The target is a histidine phosphatase family protein from Pseudomonas.

Target sequence: MLIRHEERCDHSSNPCLGPDEGITIIGGQRAKETGIHLKAYFDFDDTDVFTSPMTRTVQTSDFMLGNASLLSDREAICGNDIVDKLLEHKNSGRNLIVMTHNTCMKDLIRSSGYRHSWSPEYGSLLFAKTTSKNKIQIVGTLNADDFPKYPSSI

Starting nanobody, numbered sequentially along the chain: QVQLQESGGGLVQAGGSLKLSCTASGLYFSFYNMGWFRQIARKKREFVASISSDDGSTNYLDSVKGRFIISRDDAKNTLYLQMNSLKPEDTAVYYCAAAGNPNNLRGGGPSTYWGQGTQVTVSS

Predicted complex (target, then binder):
Amino acid sequence: MLIRHEERCDHSSNPCLGPDEGITIIGGQRAKETGIHLKAYFDFDDTDVFTSPMTRTVQTSDFMLGNASLLSDREAICGNDIVDKLLEHKNSGRNLIVMTHNTCMKDLIRSSGYRHSWSPEYGSLLFAKTTSKNKIQIVGTLNADDFPKYPSSI
Amino acid sequence: QVQLQESGGGLVQAGGSLKLSCTASGLYFSFYNMGWFRQIARKKREFVASISSDDGSTNYLDSVKGRFIISRDDAKNTLYLQMNSLKPEDTAVYYCAAAGNPNNLRGGGPSTYWGQGTQVTVSS
Repeated sequence: MLIRHEERCDHSSNPCLGPDEGITIIGGQRAKETGIHLKAYFDFDDTDVFTSPMTRTVQTSDFMLGNASLLSDREAICGNDIVDKLLEHKNSGRNLIVMTHNTCMKDLIRSSGYRHSWSPEYGSLLFAKTTSKNKIQIVGTLNADDFPKYPSSI
Repeated sequence: QVQLQESGGGLVQAGGSLKLSCTASGLYFSFYNMGWFRQIARKKREFVASISSDDGSTNYLDSVKGRFIISRDDAKNTLYLQMNSLKPEDTAVYYCAAAGNPNNLRGGGPSTYWGQGTQVTVSS
């Protein structure tokens, strides 16, 4: 799963949670709420969590997920080879979460051949699975505000 | 700039009391889980107490439970530790910590903010 960091404070008139290069207070609250919802669907004991080293991704990961490992740089899981980089970080039988940027999520959409139009919003989630052919298939997208609209039972 | 500044340390006789304070700047204090850690010379930093941002729930190291009281004043951006019935074993540098997730206080992490520390010395 790839997650876009929450609202950038330096691109917003909304108040900062902490440093200017981080996320907004509203972004911090949304990260916390998304984390509560994710615990209902995922076993975090079976999950490897990585974050890009930018303040905005680190803060979003702190509030949403907790125990995240730092990636070496912003581009570590990004670009035209993003599928290969994701497979290098994926451990068999474990989930992988990467706290990242909209540009990196778009790189995966392009590289996977995902045919549906979707633009990542702040705090949005991109769900994917590995295939037996060393490929990644996107299986769904979710915006952070949509969790209250999709209860576990209909 | 995020800054945590501890105060209130000093020398006290065994059985005495101290109140530590930690003032925070550069962060939205009410959203952060807060905690106290201590470090005895040449040992690993040890968890002492935490207080949740959500409901104010507290956790304590077993050896301080009933003697130490953590509290917070969000209006003053200040964390407190009331230390009672002090023992020589409580001698340490005490650190203030802030994190967005409680798990990052218990285990630490790259996103945890730390103060510089304040010395507490308990003489027998």

All structures and outcomes here are computed predictions, and none has been confirmed by experiment.

The first mutant combines Y32F, N103H and N104D. In the parent, meaning the best design so far, binder Tyr32 rests against target Leu17 and Phe63. Binder Asn103 grazes target Asn67, and binder Asn104 hydrogen-bonds to target Asp62. Predicted affinity decreases. Phe32 keeps the packing and His103 gains a hydrogen bond to Asn67, but Asp104 sets a negative charge beside Asp62. Repulsion may contribute in this arrangement, although the three effects cannot be separated.

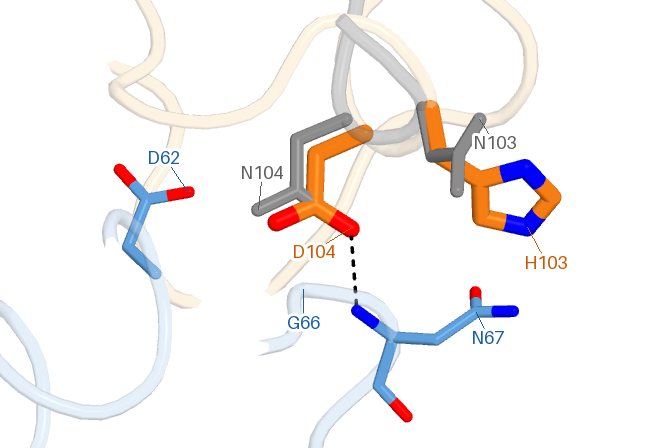
N104D and N103H near target Asp62, Gly66 and Asn67, with old side chains gray, new ones orange and target residues blue. The close-ups each come from a single predicted structure, whose polar contacts are dashed; the text follows the consensus of the predictions, so the two can differ.

Next come Y28Q, D54E and S111W. Binder Tyr28 lies against target Leu17 and Ile25, binder Asp54 forms a salt bridge with target Lys32, and binder Ser111 hydrogen-bonds to target Asp62. The result is a decrease in predicted affinity. Gln28 and Glu54 preserve the old contacts, but Trp111 finds no stable partner, and binder Phe31 loses target Gln29 and Phe63. New contacts elsewhere in CDR3 apparently do not compensate.

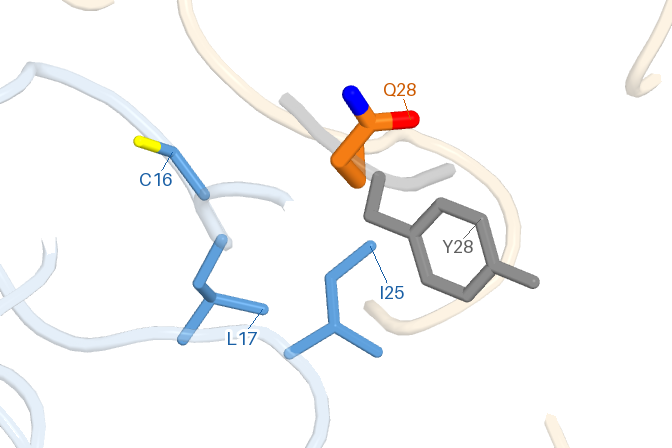
Y28Q beside target Cys16, Leu17 and Ile25.

Y28I alone replaces that CDR1 tyrosine, which also makes a backbone-to-backbone hydrogen bond with target Leu17. Predicted affinity decreases. Ile28 retains the bond and both packing partners, so the contacts do not explain the loss. Perhaps a broad ring covers this hydrophobic patch better than a short, branched chain.

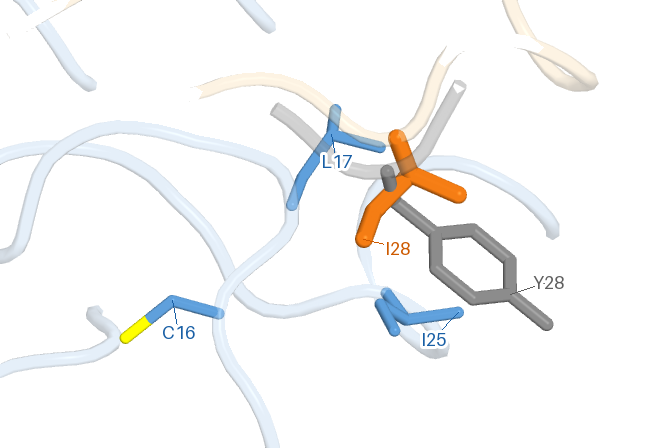
Y28I with target Cys16, Leu17 and Ile25.

Another mutant carries Y28N, G100S and S111W. Binder Tyr28 covers target Leu17 and Ile25, while Ser111 and the backbone of Gly100, both in CDR3, hydrogen-bond to target Asp62. Predicted affinity decreases sharply, and the nanobody can no longer be placed reliably on the target. An earlier mutant with S111W kept its pose, which casts suspicion on Asn28, Ser100 or the combination.

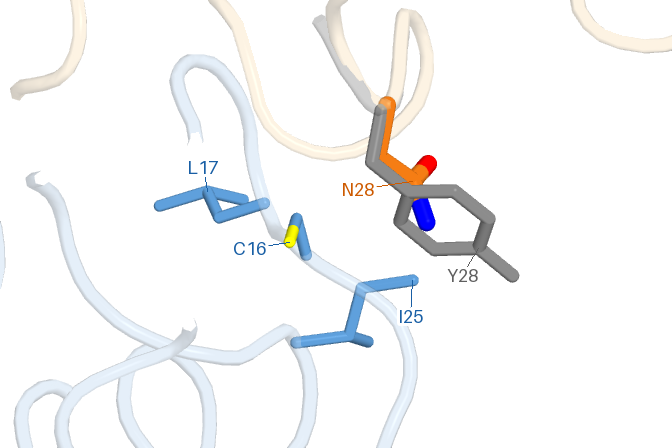
Y28N next to target Cys16, Leu17 and Ile25.

G26N, Y32E and S111D arrive together. Binder Gly26 brushes target Gly18 and Pro19, binder Tyr32 meets target Leu17 and Phe63, and binder Ser111 bonds to target Asp62. A large decrease in predicted affinity follows, with no trustworthy pose. The likely difficulty is that one new carboxylate would face a hydrophobic surface and the other an acidic side chain.

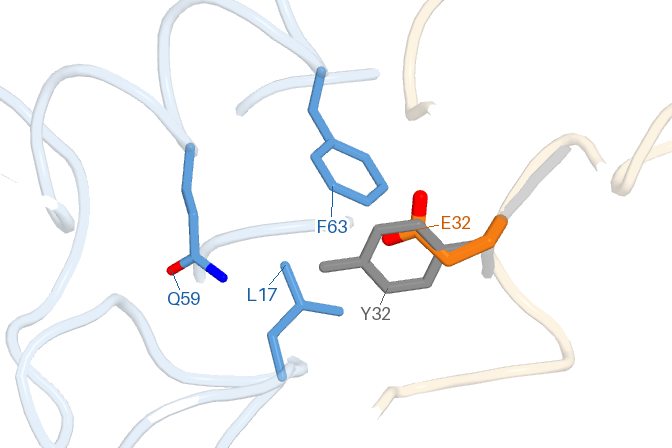
Y32E laid onto the parent's pose, with target Leu17, Gln59 and Phe63.

D54Q, N101Y and N104L replace three polar binder residues. Asp54 pairs with target Lys32, and both asparagines hydrogen-bond to target Asp62 and lean on target Gly66. Here predicted affinity decreases. Gln54 and Leu104 make no lasting contact, Tyr101 only skims Asp62, and binder Gly100 loses its bond to that residue. Giving up a salt bridge and several hydrogen bonds at once probably accounts for the cost.

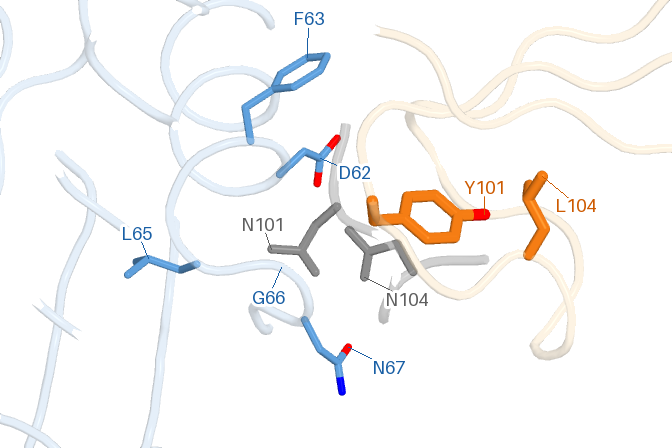
N101Y and N104L near target Asp62, Phe63, Gly66 and Asn67.

Now consider Y28R, F31D and N104R. Binder Tyr28 and Phe31 share target Leu17 and Ile25, with Phe31 also reaching target Gln29 and Phe63. Binder Asn104 bonds to target Asp62. Predicted affinity decreases steeply, and the binding mode becomes uncertain. Stripping water from a charged group is costly, so two charges over the hydrophobic patch are a plausible cause.

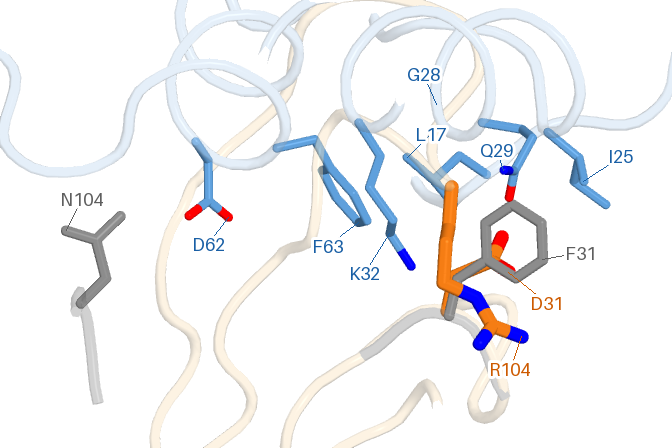
F31D and N104R laid onto the parent's pose, with target Leu17, Ile25, Asp62 and Phe63.

The next mutant has F31L, G107N and G108L. Binder Phe31 sits on the hydrophobic patch, whereas the two CDR3 glycines have no consistent target contact. Predicted affinity increases, and this mutant becomes the parent. Leu31 gives up target Ile25 but keeps Leu17, Gln29 and Phe63. Asn107 just reaches target Asn67, and Leu108 has no regular partner. Binder Ser53 gains a hydrogen bond to target Lys32, and binder Asn101 pairs its backbone with that of target Asp62. The smaller leucine may let nearby loops settle, or replacing the glycines may stiffen CDR3.

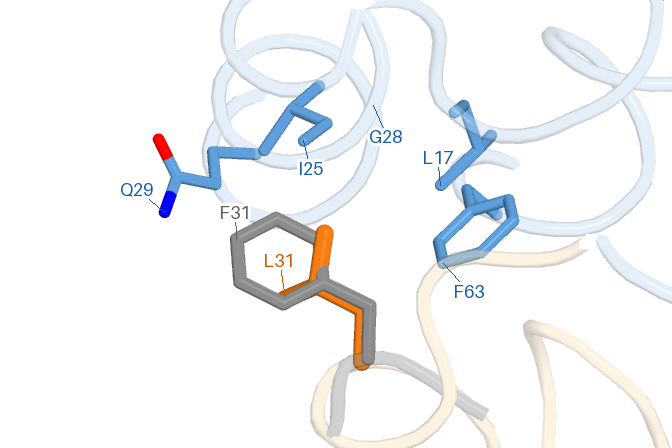
F31L among target Leu17, Ile25, Gln29 and Phe63.

G100K changes only the binder glycine whose backbone bonds to target Asp62. The decrease in predicted affinity is large, and no dependable pose emerges. Lysine might seem a natural partner for aspartate, but this position probably lacks room for a long side chain or needs a backbone shape that glycine adopts easily.

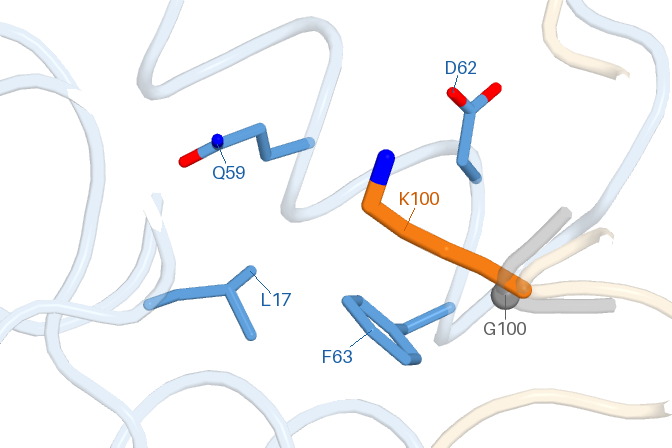
G100K with target Leu17, Gln59, Asp62 and Phe63.

G26N, Y28I and S111R revisit the binder glycine near target Pro19, the tyrosine on target Leu17 and Ile25, and the serine bonded to target Asp62. Predicted affinity decreases greatly, leaving no reliable contacts to inspect. Y28I was already unfavorable alone, and arginine may be too bulky for the serine's place despite its complementary charge.

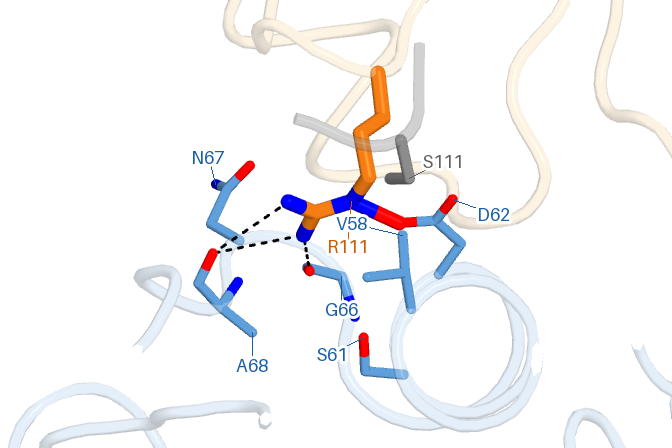
S111R near target Val58, Asp62, Asn67 and Ala68.

A99L, N104D and P110K all fall in CDR3. Ala99 lightly contacts target Asp62, Asn104 hydrogen-bonds to it, and Pro110 rests on target Leu70. This time predicted affinity increases, and all three mutations pass into the parent. Lys110 keeps Leu70 and adds hydrogen bonds to target Asn67, to the backbone of target Ala68 and, through its own backbone, to Asp62. Leu99 grazes target Phe63, and binder Leu31 gains target Gly28 and Lys32, although binder Gly100 and Asn101 each lose a bond to Asp62.

Unlike proline, lysine has a backbone NH to donate, so P110K is a likely contributor, though it is not tested alone. Asp104 now makes no persistent target contact, which may spare it the repulsion suspected earlier.

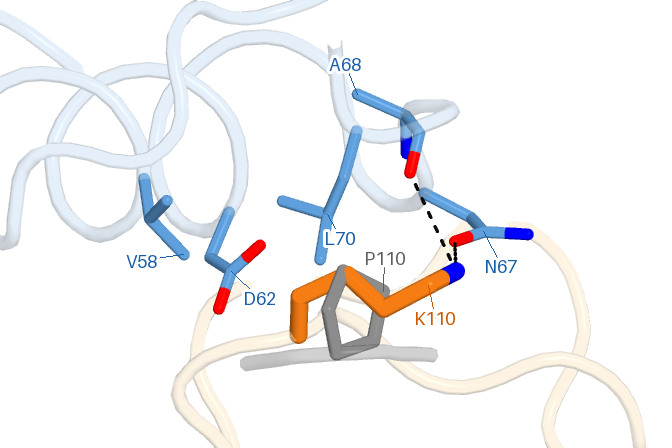
P110K beside target Asp62, Asn67, Ala68 and Leu70.

G109H, S111A and Y113L follow. Binder Gly109 and Tyr113 make only glancing contacts, while binder Ser111 touches target Gln59 and holds target Asp62 through both backbone and side chain. The mutant shows a decrease in predicted affinity. His109 gains a hydrogen bond to target Asn67, Leu113 has no stable contact, and Ala111 touches Asp62 without either bond. Losing the serine's bonds is the likeliest cost.

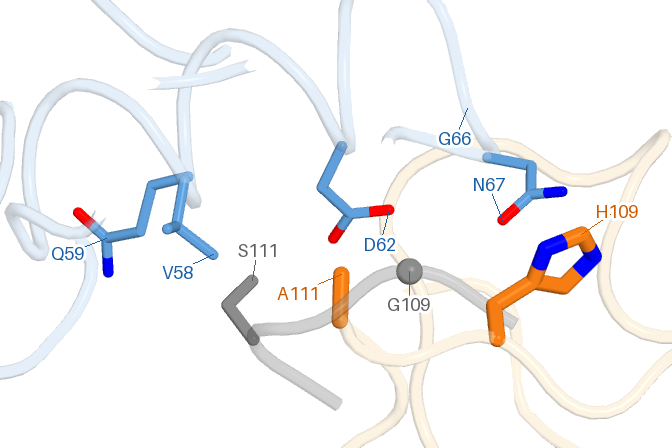
S111A and G109H with target Gln59, Asp62 and Asn67.

P102L replaces a CDR3 proline that only brushes target Gly66. Predicted affinity increases, and the mutation is carried forward. Leu102 itself has no consistent partner, while neighboring Asn101 settles against Gly66 and loses contacts with target Asp62 and Phe63. These changes do not explain the gain, though removing proline's constraint may relax the loop.

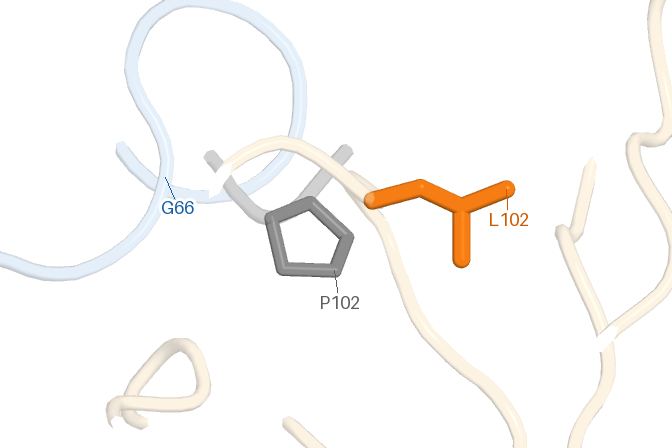
P102L near target Gly66.

Take next L27F, Y28W and L108R. Binder Leu27 skims target Leu17 and Gly18, binder Tyr28 covers target Leu17 and Ile25, and binder Leu108 now just reaches target Asn67. Predicted affinity decreases strongly, and the pose is unresolved. Two enlarged, adjacent side chains may distort CDR1, but the arginine could also contribute.

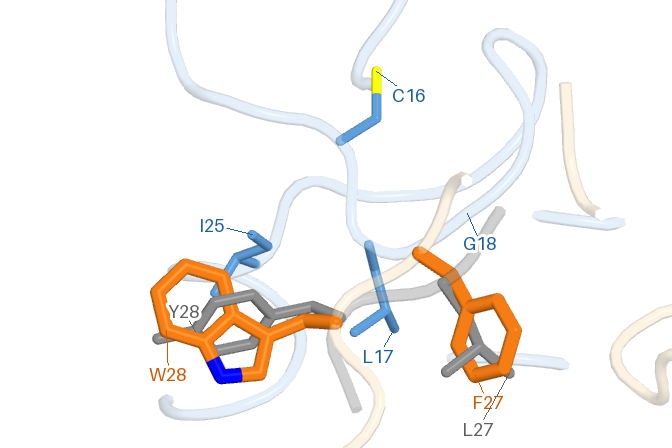
Y28W and L27F beside target Cys16, Leu17, Gly18 and Ile25.

L31Q alters a single binder leucine, nestled among target Leu17, Gly28, Gln29, Lys32 and Phe63. It brings a large decrease in predicted affinity, with no credible placement on the target. Glutamine is similar in size but polar, which suggests that this site depends on hydrophobic character.

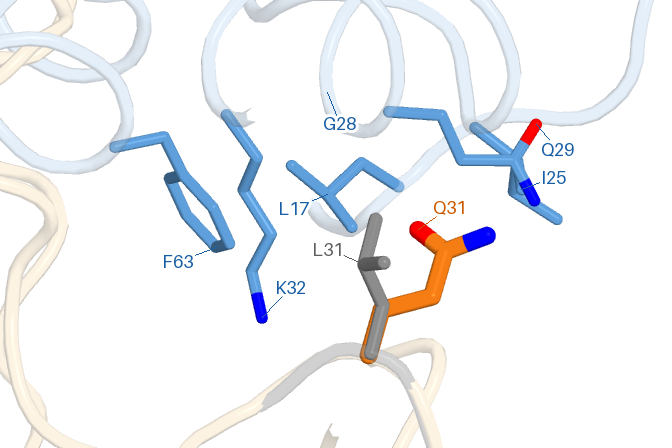
L31Q laid onto the parent's pose, with target Leu17, Gln29, Lys32 and Phe63.

The best design overall carries F31L, A99L, P102L, N104D, G107N, G108L and P110K. Its predicted affinity is far above that of the starting nanobody, and its interface is modelled with confidence.

Final sequence: QVQLQESGGGLVQAGGSLKLSCTASGLYFSLYNMGWFRQIARKKREFVASISSDDGSTNYLDSVKGRFIISRDDAKNTLYLQMNSLKPEDTAVYYCAALGNLNDLRNLGKSTYWGQGTQVTVSS

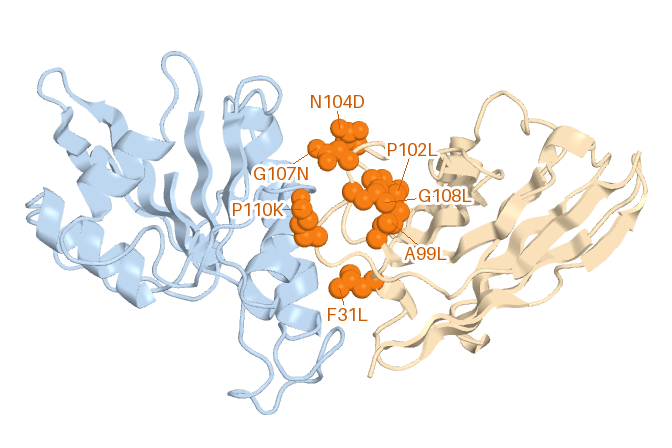
The final complex, with the target pale blue, the binder pale orange and side chains that differ from the start as orange spheres.

The predictions favor a binder that covers the target's hydrophobic patch of Leu17, Ile25 and Phe63 with CDR1. Tyrosine is the best residue seen at binder position 28, position 31 needs a nonpolar side chain such as leucine, and the ring of Tyr32 completes the cover. Alongside, binder Ser53 and Asp54 offer a hydroxyl and a negative charge to target Lys32.

Around target Asp62 and Asn67, the predictions favor hydrogen bonds from CDR3. Binder position 111 suits a small serine, and position 110 suits lysine, whose backbone can also bond to Asp62. Binder asparagines 101, 103 and 107 add contacts with target Gly66, Lys39 and Asn67, respectively. Position 100 is best left as glycine, and leucine is preferred to proline at 102.

The predictions argue against polar or charged residues over the hydrophobic patch and bulky ones at binder positions 100 and 111, even when their charge complements target Asp62. An acidic side chain held close to Asp62 also looks unfavorable. The evidence is firmest at binder positions 28, 31, 100 and 102, where single mutations isolate the effect.